The binder covers a surface of the bacterial acetolactate synthase small subunit where an exposed strand edge lies beside a helix bearing small and hydrophobic side chains. The starting design, a 67-residue minibinder, pairs its first strand with that edge and lays its own helix against the target's. All structures and outcomes described here are computed predictions, not measurements.

Target sequence: MEKHTIIITVANRIGVLARIAGLLSSRGFNIDSIIGAPTENPDIYKIHLVVGGTEQRIEQVTKQLNKLIDTVKIVDISHKKNYIVREFILIKVKAQKNRSEILELINVFKAKVVDMTRTHITIDISGPTLKIERFIDLLRPYGIKEFVKSGKIAVSEN

Starting binder sequence: MKNEDFEFPIILIKFDGKYVGQVRVETKDGEIVFLKTFIADDNKEALKRLVEVIKEAEEKLRKLLEQ

The predicted pose of the binder on its target:
């Protein structure tokens, strides 16, 4: 099942968010994440949606969202190279042993240490999904205690 | 108070077979005037809960704008 990242730009009015969420709920789309984020323009609101489905199903959800009167623009950015897509994650990893190896991985991936104890290192990292997945995979053998993801957000390059 | 004096962050994330959702209403200086977090076991329950919580937050915001 292919996942699509869709940016929904809407008017910033009371009732708009409930209508969008209600449409997604009533149509039974397989949602991976929904992130509503502030923008530089107070009159608009952007929602970052990650949804799974066939191309036909995704086209259907896009058409339905476009029919809402408050919708300004909808863009499927899943394969577009002119968007910068980022994810943020906090990871706590066991580091009583192998501390120097873990710190070297942190440096290679341009991650940040945000807390360090005798037994754990807590790391923040942001970037494209592939970078995040590779970093998690490399840390997994050391013992990941917990992690939290923000979901995907995106802006156009230009 | 005006609509532009508030921010309305929403989040719904699938994690480890469950969904975590949170809806907030905040002033521009960071004061939280509505906050609700929920956990749901599947996609359908998660979206239904999100709609309900968004409506609650919108009603709170509507009342604040009337002051």

Each round makes substitutions in the parent sequence, the best binder so far, and compares the variant with it. Substitutions are carried forward only when the variant ranks higher.

## Round 1: positions 10, 14 and 58

Three substitutions enter together: Ile10 to Val, Lys14 to Trp and Glu58 to Met. On the binder's first strand, Ile10 and Lys14 pair through their backbones with target Gly36 and Asp32, respectively. On its helix, Glu58 rests against target Ile14 and Gly15 and hydrogen-bonds to the Gly15 backbone.

The variant ranks lower. It cannot be placed reliably on the target, so its contacts are unknown, and no single substitution can be blamed.

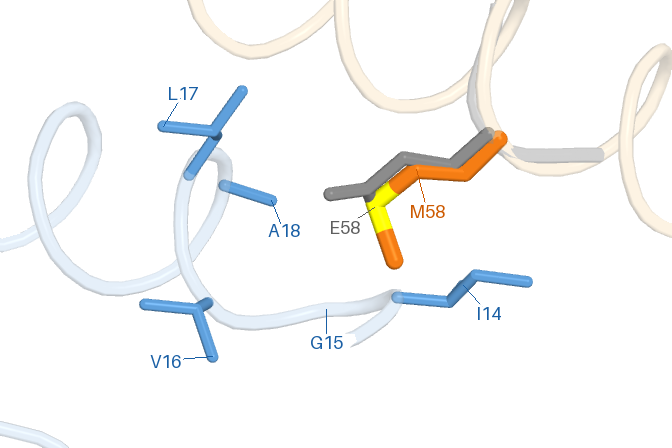
Glu58 to Met, overlaid on the parent pose near target Ile14 to Ala18, with the old side chain gray, the new one orange and target residues blue. The close-ups each come from a single predicted structure, whose polar contacts are dashed; the text follows the consensus of the predictions, so the two can differ.

## Round 2: position 51

Val51 to Leu lengthens a binder helix residue that sits against target Ala21. The ranking is about the same. Leucine also reaches target Ala18 and Gly22, but binder Lys55 loses its contact with Ala18, so gain and loss may cancel.

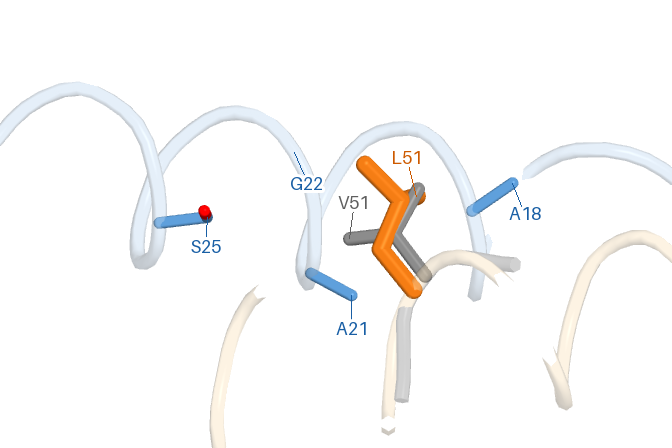
Val51 to Leu beside target Ala18, Ala21, Gly22 and Ser25.

## Round 3: position 54

Ile54 to Phe replaces the binder helix residue that lies against target Leu17 and Ala18. This design ranks below the parent sequence. No dependable pose emerges; the rigid ring may be too bulky for the space between the helices.

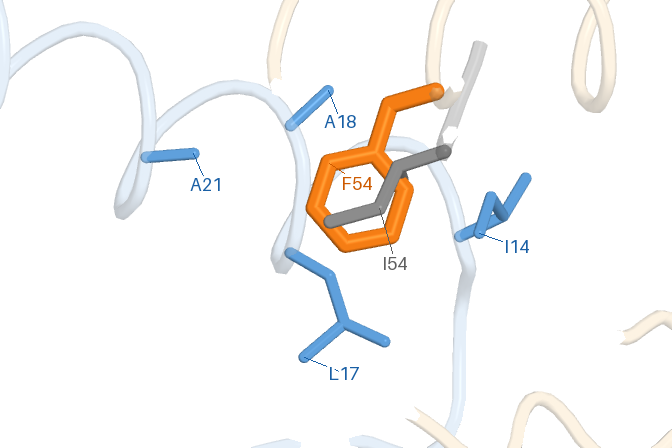
Ile54 to Phe with target Ile14, Leu17, Ala18 and Ala21.

## Round 4: position 48

Lys48 to Arg keeps the positive charge at a helix position that only grazes target Ser25. The rank hardly moves. Arginine makes the same marginal contact, as might be expected at the rim of an interface.

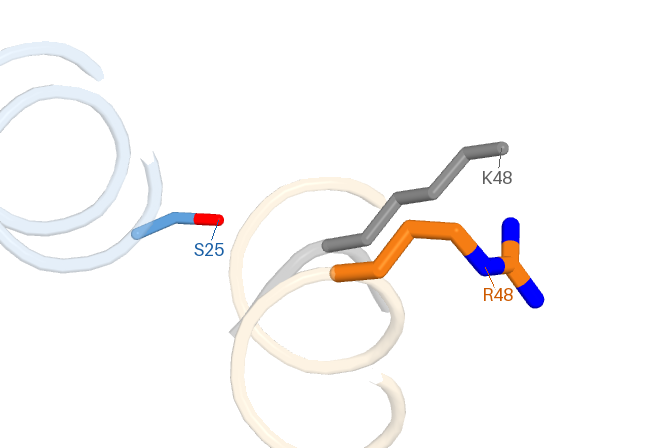
Lys48 to Arg near target Ser25.

## Round 5: position 8

Phe8 to Val shrinks a binder loop residue that contacts target Leu17 and hydrogen-bonds through its backbone to target Tyr45. Variant and parent rank about equally. Valine keeps both interactions, suggesting that neither needs an aromatic ring.

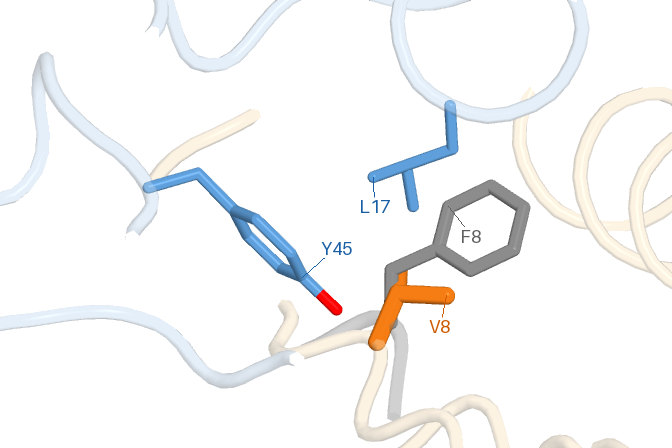
Phe8 to Val with target Leu17 and Tyr45.

## Round 6: position 47

Leu47 to Asp introduces a charge where the binder helix meets target Leu24, Ser25 and Ile31. The ranking is essentially unchanged, although the pose shifts.

Aspartate makes no lasting target contact, plausibly because a carboxylate prefers water to this largely nonpolar patch. Binder Asn3 loses its bond to target Asn12, and binder Phe8 releases target Leu17 and Tyr45, while the backbone of binder Thr37 gains a hydrogen bond to target Glu101. The tie may therefore reflect a different arrangement more than tolerance of charge in the original one.

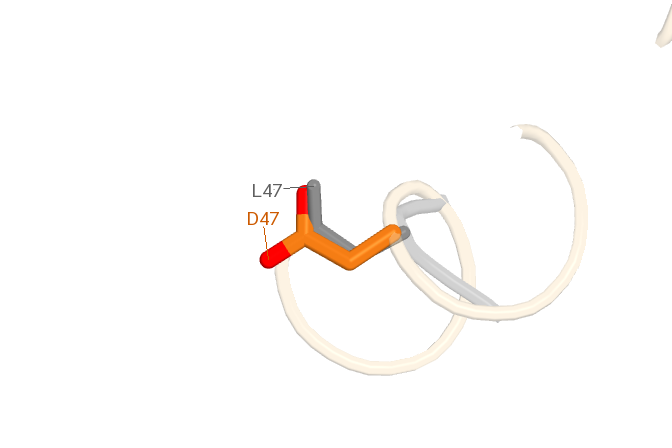
Leu47 to Asp, with the parent binder overlaid on the new pose and no target residue near enough to draw.

## Round 7: position 61

Leu61 to Trp enlarges a residue late in the binder helix that leans on target Ile14. The variant ranks level with the parent sequence. Tryptophan keeps that contact and adds target Arg13, but covering more of this loop appears to bring little.

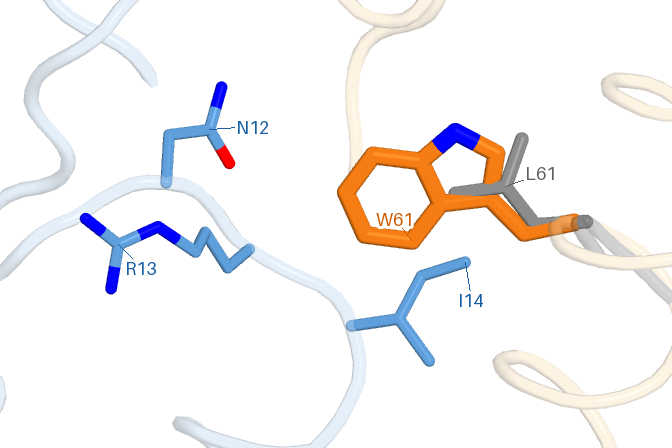
Leu61 to Trp near target Asn12, Arg13 and Ile14, with the parent binder overlaid on the new pose.

## Round 8: position 58

Glu58 to Thr shortens the side chain that touches target Ile14 and Gly15 and hydrogen-bonds to the Gly15 backbone. No clear change in rank follows. Threonine retains only the Ile14 contact, and binder Lys55 leaves target Ala18. A carboxylate generally suits the free backbone amides at the start of a helix, yet here that bond seems dispensable, and its loss alone is unlikely to explain round 1.

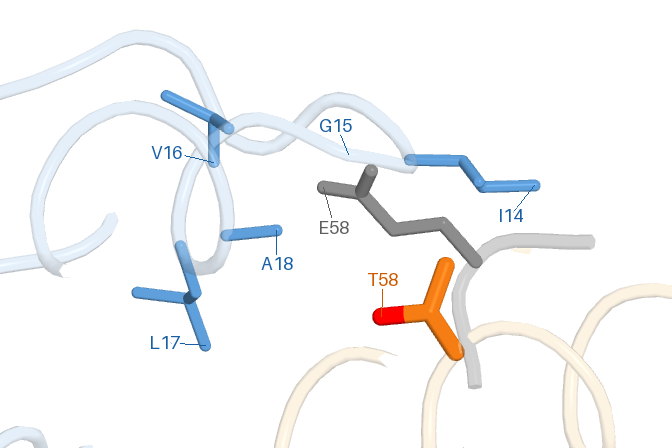
Glu58 to Thr beside target Ile14, Gly15, Val16, Leu17 and Ala18.

## Round 9: position 3

Asn3 to His alters a binder loop residue that hydrogen-bonds to the backbone of target Asn12. The two designs rank alike. Histidine trades the bond for packing against target Asn12 and Ile14, apparently an even exchange.

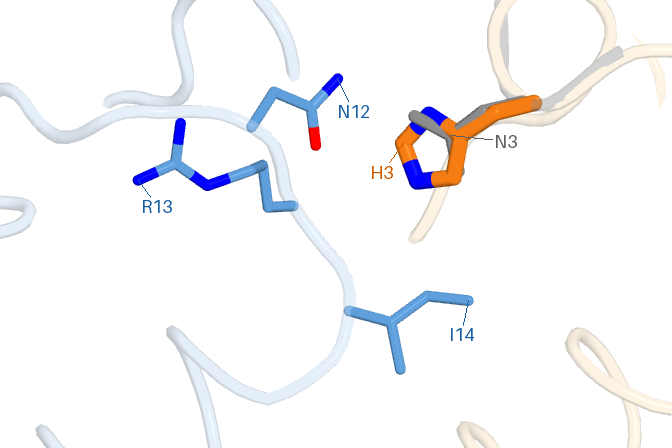
Asn3 to His near target Asn12, Arg13 and Ile14, with the parent binder overlaid on the new pose.

## Round 10: position 50

Leu50 to Phe changes a binder helix residue that only brushes target Ala21 and Ile34. The variant ranks higher and becomes the parent sequence. Phenylalanine now packs against Ile34 on the target's edge strand. The ring probably fills hydrophobic space that leucine leaves open, whereas at binder position 54 it replaces a residue already in close contact.

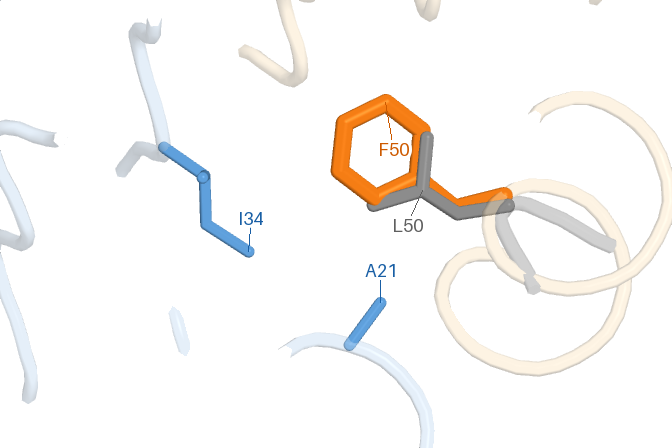
Leu50 to Phe with target Ala21 and Ile34.

## Round 11: position 22

Gln22 to Ser falls on the binder's second strand, where glutamine has no persistent contact with the target. This design ranks far higher, and the substitution is carried forward. Serine makes no persistent contact either, so the interface does not explain the gain. An effect on the binder's own fold is possible.

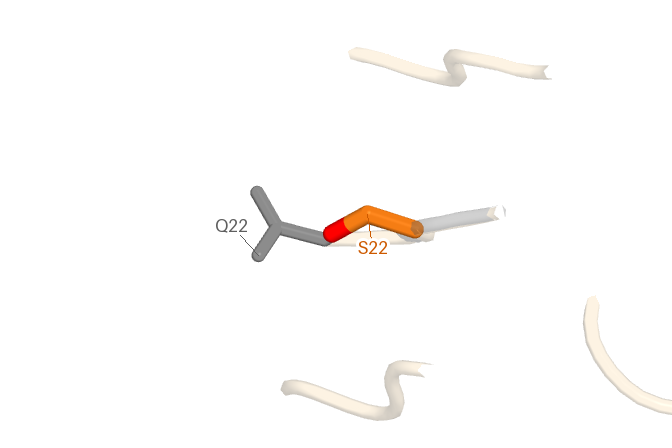
Gln22 to Ser, with no target residue near enough to draw.

## Round 12: position 13

Ile13 to Val trims a first-strand residue in light contact with target Asp32, Ser33, Ile35, Lys149, Ser150 and Gly151. The rank holds steady. Valine keeps all but the Ile35 contact, and binder Leu65 comes away from target Ile14. Isoleucine and valine are both β-branched and suit a strand, which may account for the tolerance.

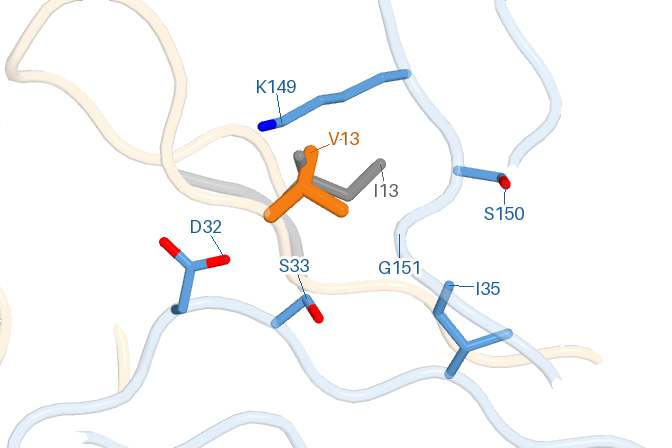
Ile13 to Val among target Asp32, Ser33, Ile35, Lys149, Ser150 and Gly151.

## Round 13: positions 3, 48 and 57

This round combines Asn3 to Lys, Lys48 to Glu and Ala57 to Met. In the parent sequence, Asn3 bonds to the backbone of target Asn12, Lys48 skims target Ser25, and Ala57, on the helix, has no stable target contact.

The combination ranks higher, and all three substitutions join the parent sequence. Binder Lys3 keeps the backbone bond and adds a salt bridge to target Asp43. Binder Glu48 still skims target Ser25, and Met57 just reaches target Leu17. Elsewhere, binder Phe8 moves its packing from target Leu17 to Asn12 and Tyr45, binder Glu58 loses a bond to the backbone of target Ala18, and binder Leu65 leaves target Ile14. The salt bridge is a plausible contributor, but no variant isolates it.

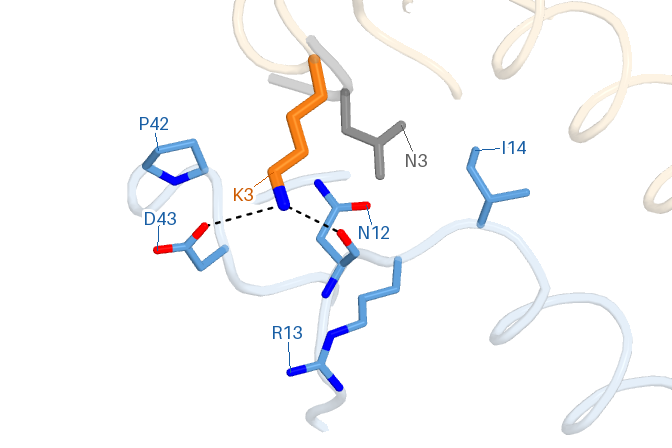
Asn3 to Lys with target Asn12, Arg13, Ile14, Pro42 and Asp43.

## Round 14: position 8

Phe8 to Ala removes a ring that now lies against target Asn12, Pro38 and Tyr45, from a residue whose backbone bonds to Tyr45. The result is a near tie. Alanine loses the packing but keeps the hydrogen bond. Together with round 5, this suggests that the side chain matters little here.

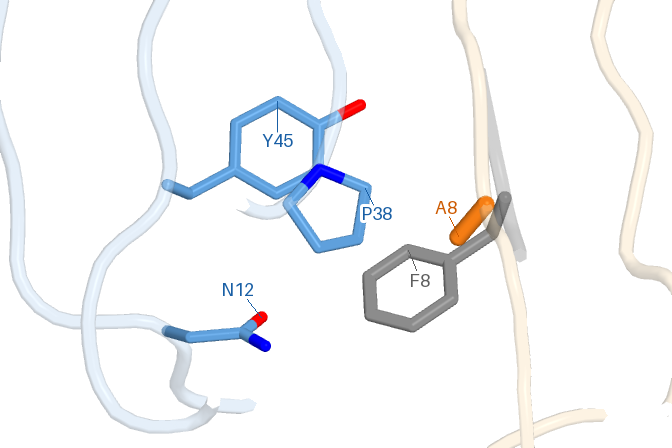
Phe8 to Ala beside target Asn12, Pro38 and Tyr45.

## Round 15: positions 10, 15 and 57

Ile10 to Leu, Phe15 to Trp and Met57 to Tyr are made together. Binder Ile10 contacts target Leu17 and pairs with target Gly36. On the same binder strand, Phe15 covers target Phe147 and Val148, while binder Met57 lightly touches target Leu17.

The variant ranks lower. Binder Leu10 keeps the old contacts and adds target Tyr45. Binder Trp15 stays on target Phe147 and bonds to its backbone, but loses Val148. Binder Tyr57 packs against target Leu17 and bonds to Tyr45, while binder Lys55 loses target Ala18. The added contacts do not explain the drop. Leucine's weaker strand preference or crowding by the larger rings could contribute, but the effects cannot be separated.

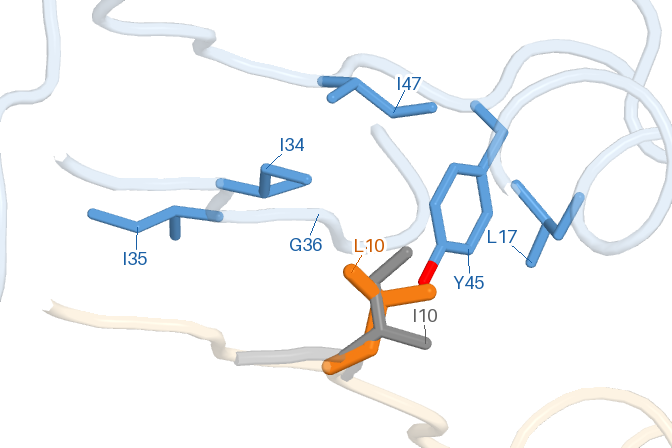
Ile10 to Leu with target Leu17, Ile34, Ile35, Gly36, Tyr45 and Ile47.

## Round 16: position 54

Ile54 to Glu places an acidic side chain where isoleucine meets target Leu17 and Ala18. The design ranks far lower. Glutamate keeps both contacts and bonds to the Ala18 backbone, and binder Phe50 gains contact with target Ala21. These gains probably fail to repay the cost of burying a charge. With round 3, the result suggests a preference for a moderately sized aliphatic residue.

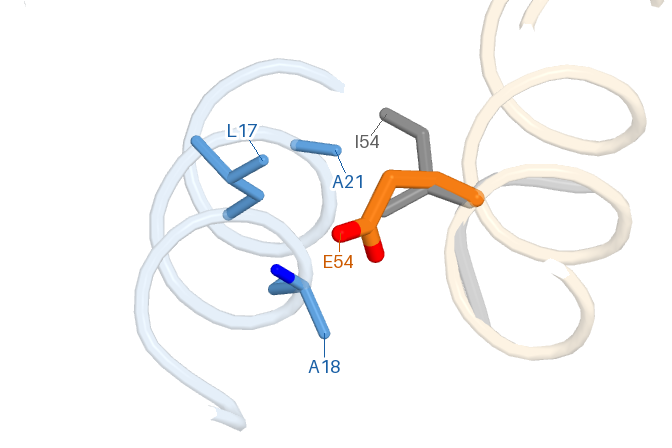
Ile54 to Glu against target Leu17, Ala18 and Ala21.

## Round 17: position 9

Pro9 to Asp changes the loop residue just before the binder's first strand, which makes glancing contact with target Gly36, Ala37 and Tyr45. The variant falls far below the parent sequence in rank. Aspartate grazes the same residues and target Pro38, but neighboring interactions disappear: binder Lys3, Glu4 and Phe8 lose target Asp43, Pro42 and Pro38, respectively. Proline's restricted backbone probably holds this loop in position, although the new charge may also play a part.

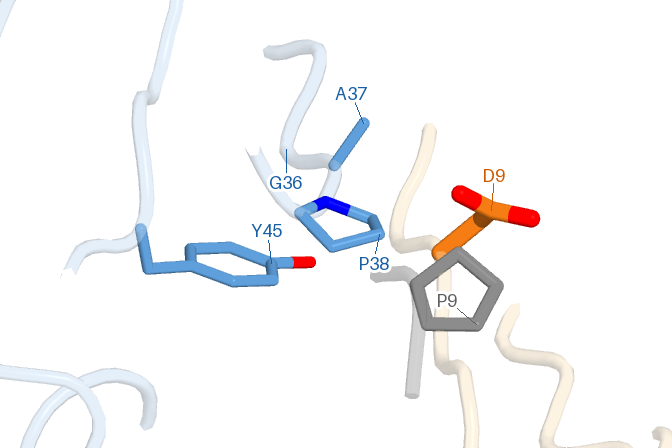
Pro9 to Asp near target Gly36, Ala37, Pro38 and Tyr45.

## The final design and what the target favors

The best design comes from round 13 and ranks far higher than the start, with a confidently predicted interface. It carries Asn3 to Lys, Gln22 to Ser, Lys48 to Glu, Leu50 to Phe and Ala57 to Met.

Final binder sequence: MKKEDFEFPIILIKFDGKYVGSVRVETKDGEIVFLKTFIADDNKEALERFVEVIKEMEEKLRKLLEQ

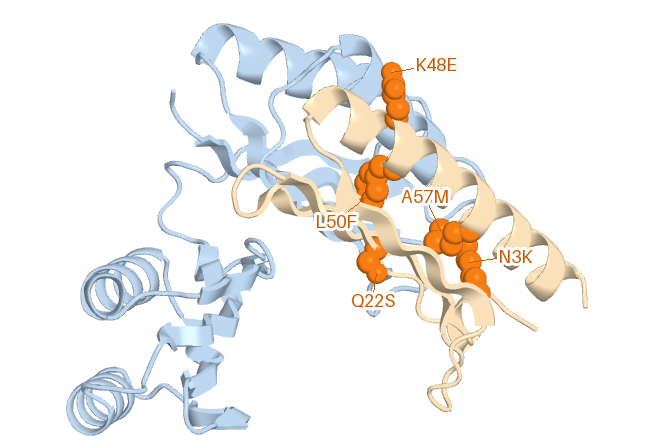
The final complex, with the target pale blue, the binder pale orange and side chains that differ from the start as orange spheres.

The predictions favor a binder that extends the target's sheet, with Ile10, Leu12 and Lys14 pairing backbone to backbone with target Gly36, Ile34 and Asp32. Hydrophobic side chains accompany this pairing: binder Ile11 and Ile13 meet target Ile35, and binder Phe15 meets target Phe147 and Val148. Binder Tyr19 and Asn43 add hydrogen bonds to the backbone of target Ile31.

On the binder helix, the predictions favor a nonpolar face, with aromatic Phe50 against target Ile34 and aliphatic Ile54 against target Leu17 and Ala18. They also favor proline at binder position 9 and, for reasons the contacts do not show, serine at 22. Lysine at 3, facing target Asp43, is supported only as part of a combination. Binder positions 8, 13, 48, 51, 58 and 61 tolerate the single substitutions tried.

The predictions argue against an acidic residue or a large ring at binder position 54, and against replacing Pro9 with aspartate. Both combinations that put tryptophan in the first strand and replace Ile10 also rank lower, though the cause is unresolved. Added contacts alone are a poor guide to predicted binding; the side chain's size, polarity and backbone preference appear to need to suit the site as well.